# Redesigning a nanobody against ribosomal protein uS15

Our target is small ribosomal subunit protein uS15 from Cutibacterium acnes.

Target sequence: MDAAEKKKIIEEYATHPGDTGSPDVQVAILTKRIAELTEHLKVHKGDHHSRRGLMLMVGQRRRLLNYIAKNDIEHYRELIARLGLRR

Starting nanobody, numbered sequentially along the chain: AVQLQASGGGFVQPGGSLRLSCAASGFTSSIEYVGWFRQAPGKEREFVSYIKYSDNSGYYEDSVKGRFTISRDNSKNTVYLQMNSLRAEDTATYYCAAYVRIPGTRLLSVYWGQGTQVTVSS

Predicted structure:
């Protein structure tokens, strides 16, 4: 994911103007990185370093999503639908 | 959809003042924030200030605190950025953006206005 693509994701999921680091933004960035690394590993099945990185990112996203859900379950449901994640 | 028209840019000497306007039209009832951003040539667009529509509170990036004031005229659907004590480093194209609640959700869509040029030079 390049810098321009990252900026678009940050702007799309910002919770207010200037938001670069909210849980929403972090989950959105992680979701894109997870998707990219998942596609990489379909081709590079022996890349164990990247596989470990993928599992760490999935764990990070799960923790952030749990935090979001605890604070506002309706917002959580809307966010995962926008991201295309399972509920 | 929301349309934004930014205006009020111009040439001014260091220490001078300008007031930018961001007039909103279209479906404006779900606007939650309006923000100002700026982009100097060769640099990335950066956050300047925003106003929260629920209570009209203003928020500022550090370099403009105490010099810039954001405000809103609800009757005109217009947000203002009063820029005082202008410096050469404030020279940029200024853009406003509306952060609009997506109906039936708490998610936001962002709509951008066209830029207005601010040039601070002796």
């Amino acid at each position: 994911m390049d810098a321009a693509e990252k900026k678009k994701i940050i702007e799309e999921y910002a919770t207010h103007p200037g938001d670069t680091g909210s849980p929403d933004v972090q989950v959105a960035i992680l979701t894109k990185r997870i998707a990219e690394l998942t596609e990489h590993l379909k081709v590079h099945k022996g890349d164990h370093h990247s596989r470990r990185g993928l599992m760490l990112m999935v764990g990070q996203r799960r923790r952030l999503l749990n935090y979001i859900a605890k604070n506002d379950i309706e917002h959580y449901r809307e966010l995962i639908a926008r991201l295309g994640l399972r509920r | 959809a929301v349309q934004l028209q930014a205006s009020g840019g111009g040439f001014v000497q260091p220490g001078g003042s300008l007031r930018l306007s961001c007039a909103a039209s279209g479906f404006t009832s779900s606007i939650e924030y309006v923000g100002w951003f700026r982009q100097a040539p060769g640099k990335e667009r950066e956050f300047v200030s925003y106003i929260k529509y629920s209570d009209n509170s203003g928020y500022y990036e550090d370099s403009v605190k105490g010099r810039f004031t954001i405000s809103r005229d609800n009757s005109k659907n217009t947000v203002y950025l009063q820029m005082n004590s202008l410096r050469a480093e404030d020279t940029a194209t200024y853009y406003c953006a509306a952060y609009v609640r997506i109906p039936g959700t708490r998610l936001l869509s962002v709509y951008w206005g066209q830029g207005t040029q601010v040039t601070v030079s002796s």

Every structure and outcome here is a computer prediction, with nothing measured in a lab.

## Val110Asn

We begin in the binder's CDR3 loop with Val110Asn, which is expected to make little difference. Valine only grazes target Glu11, while asparagine hydrogen-bonds to its backbone. That bond may simply replace one with water. The starting design remains our baseline.

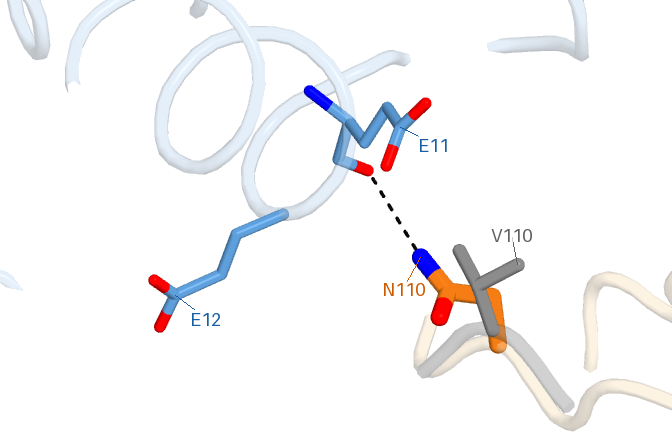
Val110Asn beside target Glu11 and Glu12, with the old side chain in gray, the new one in orange and target residues in blue. The close-ups each come from a single predicted structure, whose polar contacts are dashed; some don't hold up in repeat predictions, and the text doesn't count them.

## Leu107Phe, Leu108Arg and Val110Ile

Next we combine Leu107Phe, Leu108Arg and Val110Ile in CDR3, and the predicted effect is neutral. Leu107 rests against target Glu78 and Arg82, and phenylalanine extends that reach to Tyr13, His75 and Leu79. Arg108 still touches target Thr15 but loses the backbone hydrogen bond to Arg82, while Ile110 meets target Glu11 more fully. Gains and losses may cancel, though this design cannot separate them. We keep none of these changes.

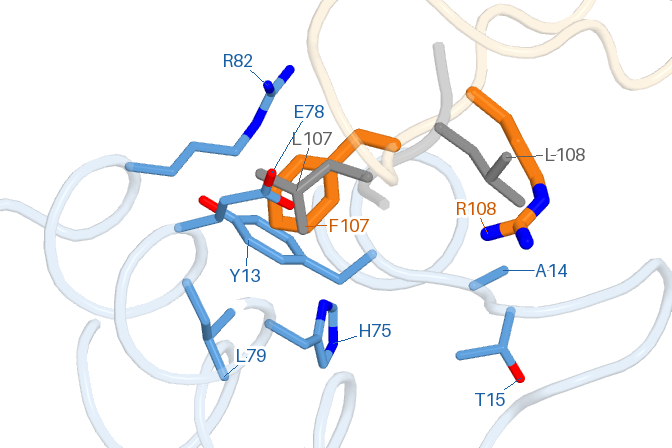
Leu107Phe and Leu108Arg among target Tyr13, Thr15, His75, Glu78, Leu79 and Arg82.

## Ser30Gly

In CDR1, Ser30Gly is expected neither to help nor to hurt. That seems reasonable, since neither residue makes lasting contact with the target. Binder Trp112 picks up a contact with target Glu11, but the baseline stands.

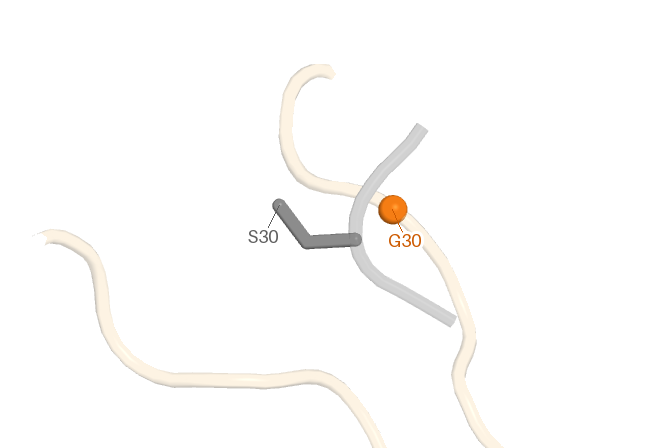
Ser30Gly, with no target residue near enough to draw.

## Tyr99Trp

Enlarging a CDR3 ring with Tyr99Trp leaves the prediction about level. Tyrosine lies against target His16 and Pro17, whereas tryptophan keeps only Pro17, and binder Trp112 again meets target Glu11. The extra bulk brings no apparent benefit, so tyrosine stays.

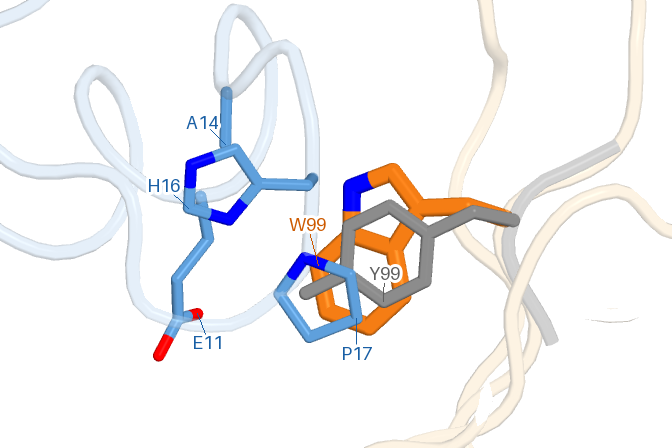
Tyr99Trp near target Glu11, Ala14, His16 and Pro17.

## Leu108Asp

Leu108Asp, also in CDR3, is expected to hurt badly. Leucine leans on target Thr15 while its backbone hydrogen-bonds to target Arg82. With aspartate, the binder cannot be placed reliably, so we have no new contacts to trust. A short, charged side chain is plausibly a poor substitute for leucine's nonpolar surface. We drop the change.

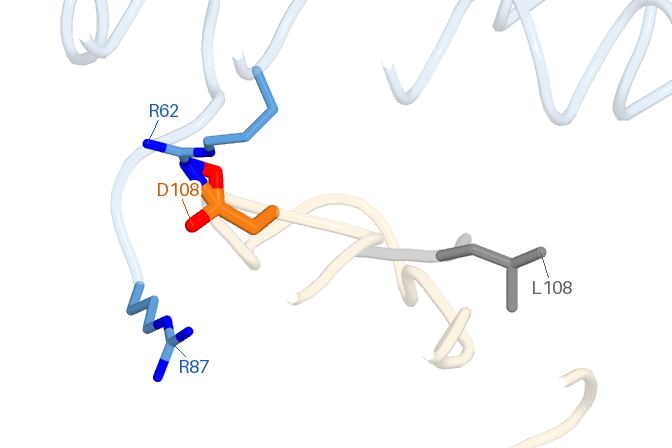
Leu108Asp with target Arg62 and Arg87, the old binder superimposed on the new pose.

## Gly35Phe

Back in CDR1, we try Gly35Phe and expect it to hurt a great deal. Glycine just brushes target Pro17, and with phenylalanine the binder's position becomes uncertain. A likely explanation is that a large ring finds no room where there was no side chain. We keep glycine.

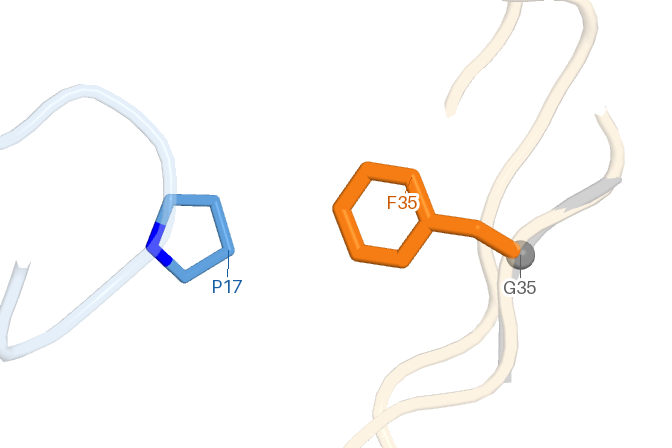
Gly35Phe near target Pro17, with the old binder overlaid on the new pose.

## Thr105Ser

Removing a methyl group in CDR3 with Thr105Ser has essentially no predicted effect. Threonine sits against target Glu78, and serine hydrogen-bonds to it instead. Binder Arg106 gains contact with target His75, while binder Leu108 loses target Thr15. It looks like an even trade, and the baseline holds.

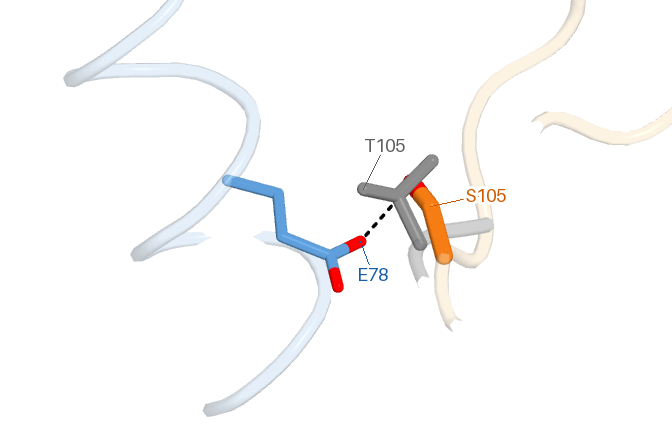
Thr105Ser next to target Glu78.

## Leu108Arg

On its own, Leu108Arg is expected to hurt. The backbone bond to target Arg82 survives, but leucine's snug contact with target Thr15 gives way to a hydrogen bond to that residue's backbone. Nonpolar contact may be worth more here. This also suggests that the accompanying changes offset arginine's cost in our earlier combination. Leucine stays.

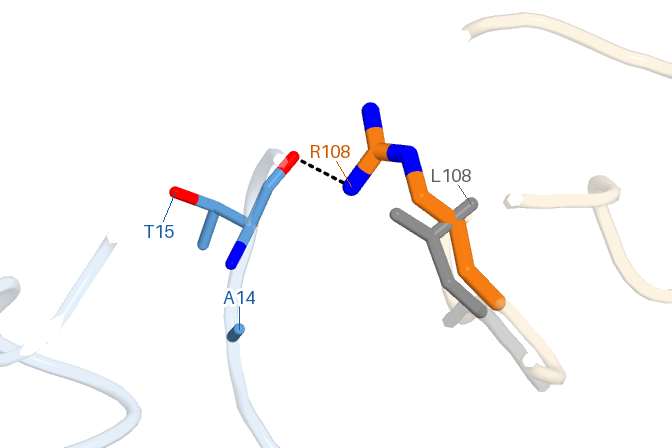
Leu108Arg alongside target Ala14 and Thr15.

## Leu107Trp

One position earlier, Leu107Trp comes out about even with the baseline. Beyond target Glu78 and Arg82, tryptophan reaches Tyr13, His75, Leu79 and Asp24, hydrogen-bonding to the last. Elsewhere, though, binder Phe37 loses target Pro17, binder Tyr99 loses target His16, and binder Arg45 loses its salt bridge to target Glu11. Accommodating this large ring may disturb the rest of the interface. We leave it behind.

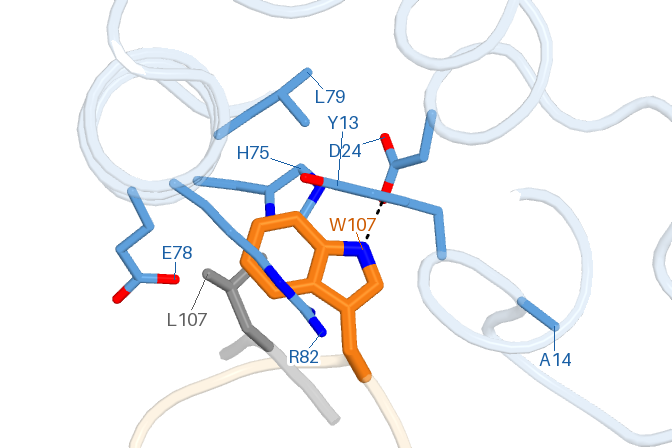
Leu107Trp among target Tyr13, Asp24, His75, Glu78, Leu79 and Arg82.

## Arg106Thr

Now take Arg106Thr in CDR3, a change that is expected to help. Arginine forms a salt bridge with target Asp72 and a backbone hydrogen bond to target Glu78. Threonine gives up the bridge, keeps the backbone bond, nestles against target His75 and adds hydrogen bonds to His75 and Glu78. Its short hydroxyl-bearing side chain appears to suit this helix. This design becomes the baseline.

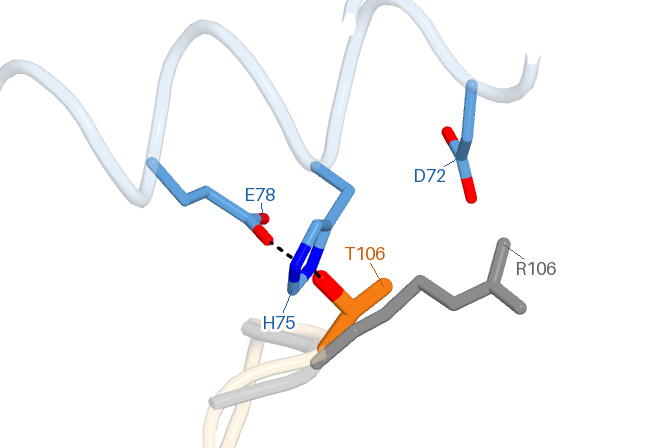
Arg106Thr with target Asp72, His75 and Glu78.

## Tyr50Asn

Moving to CDR2, we make Tyr50Asn, which is expected to hurt. Tyrosine covers both His16 and Pro17 in a target loop. Asparagine keeps Pro17 and hydrogen-bonds to its backbone, but loses His16. Aromatic rings often fit well against histidine and proline, and the new bond apparently cannot replace that fit. We retain tyrosine.

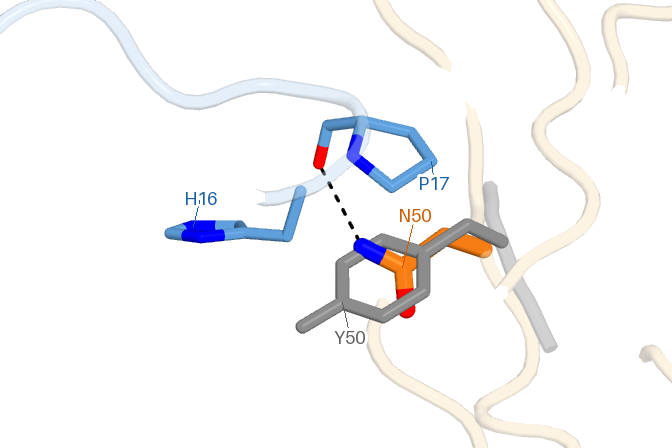
Tyr50Asn beside target His16 and Pro17.

## Leu108Tyr

Putting a ring into CDR3 with Leu108Tyr is expected to hurt as well. Tyrosine preserves leucine's contact with target Thr15 and the backbone bond to target Arg82, and binder Tyr99 even gains target Ala14. These contacts do not explain the setback. The baseline is unchanged.

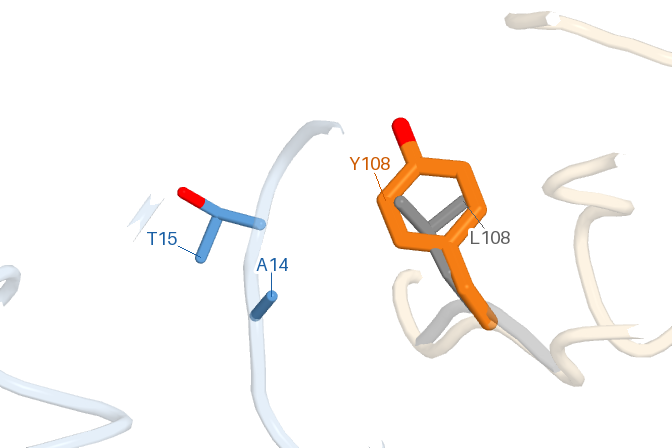
Leu108Tyr near target Ala14 and Thr15.

## Leu107Phe

Applied alone to our baseline, Leu107Phe is expected to help slightly. The ring keeps target Glu78 and Arg82 and adds Tyr13, His75 and Leu79, apparently covering this helical surface better than leucine does.

Other contacts shift too. Binder Glu44 gains a salt bridge to target Lys7 as binder Arg45 loses its bridge to target Glu11, and binder Leu108 loses its backbone bond to target Arg82. Such exchanges may be why the gain is small. We carry Phe107 forward with Thr106.

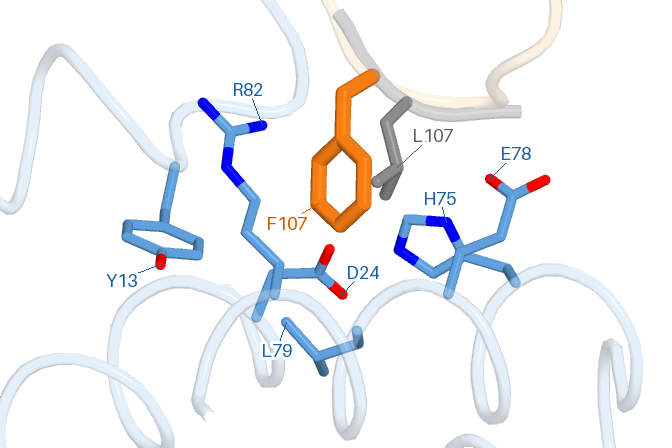
Leu107Phe among target Tyr13, Asp24, His75, Glu78, Leu79 and Arg82.

## Thr28Val, Tyr53Leu and Thr106Arg

Together, Thr28Val in CDR1, Tyr53Leu in CDR2 and Thr106Arg in CDR3 are expected to help. Positions 28 and 53 have no persistent target contact before or after. The restored Arg106 recovers its salt bridge to target Asp72 and stays against His75, but loses threonine's hydrogen bonds to target His75 and Glu78.

Remember that the opposite change at 106 was favorable earlier. Perhaps arginine works better beside Phe107, or perhaps the other two changes act indirectly. The contacts cannot settle this, so the credit goes to the group, and all three enter the baseline.

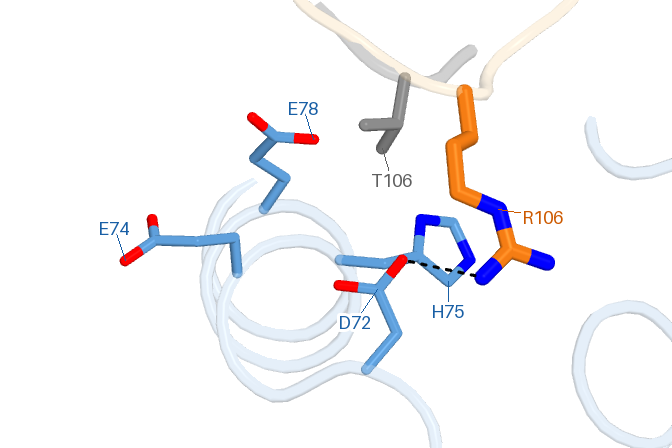
Thr106Arg with target Asp72, Glu74, His75 and Glu78.

## Tyr99Phe, Thr105Tyr and Phe107Ser

Within CDR3 we combine Tyr99Phe, Thr105Tyr and Phe107Ser, a set expected to hurt severely. Phe99 keeps target Pro17 but loses His16, and Tyr105 only skims target Glu78. Ser107 hydrogen-bonds to target Glu78 and Arg82 but gives up the ring's broad contact. The framework salt bridge also switches from target Lys7 back to Glu11. Losing the ring at 107 is a plausible cause, though we cannot blame one change alone. We keep the previous baseline.

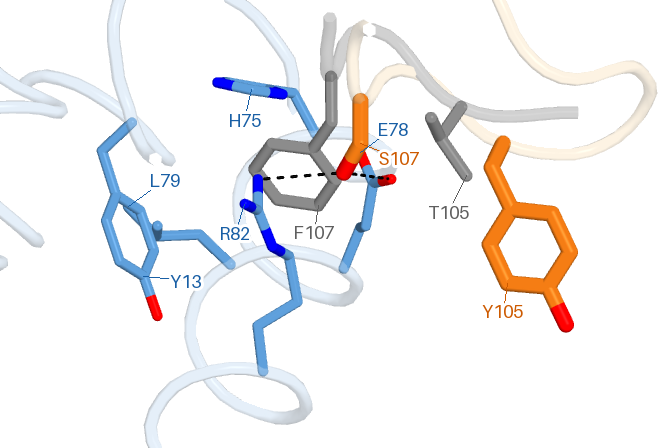
Phe107Ser and Thr105Tyr near target Tyr13, His75, Glu78, Leu79 and Arg82.

## The resulting design: Thr28Val, Tyr53Leu and Leu107Phe

Our best design carries Thr28Val, Tyr53Leu and Leu107Phe, with position 106 back at its original arginine. Relative to the start, these changes together are expected to help greatly, and the interface is modelled with confidence.

Final sequence: AVQLQASGGGFVQPGGSLRLSCAASGFVSSIEYVGWFRQAPGKEREFVSYIKLSDNSGYYEDSVKGRFTISRDNSKNTVYLQMNSLRAEDTATYYCAAYVRIPGTRFLSVYWGQGTQVTVSS

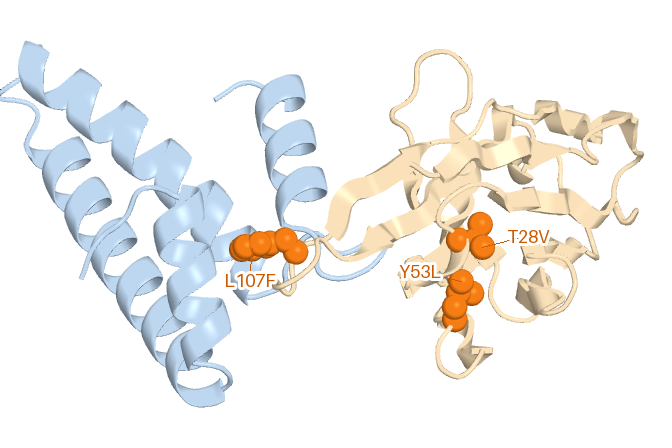
The whole final complex, with the target in pale blue, the binder in pale orange and side chains that differ from the start as orange spheres.

So what does this target want? Around its His16 and Pro17, the predictions favor an aromatic cluster, supplied by binder Tyr33, Phe37, Phe47, Tyr50 and Tyr99. They also favor leaving binder Gly35 small and keeping Leu108 against target Thr15.

On the target surface formed by Tyr13, His75, Glu78, Leu79 and Arg82, they modestly favor phenylalanine at binder position 107. Next door, position 106 can use threonine for hydrogen bonds or arginine for a salt bridge to target Asp72. The best design has arginine, together with Val28 and Leu53, whose roles remain unresolved. Its framework also takes part, with Glu44 pairing with target Lys7 and Trp112 hydrogen-bonding to target Glu11.

The predictions argue against a bulky ring at binder position 35, asparagine at 50, and aspartate, arginine or tyrosine at 108, as well as the combination containing Ser107. Across these designs, they tend to favor preserving well-fitted nonpolar and aromatic contacts over trading them for extra hydrogen bonds.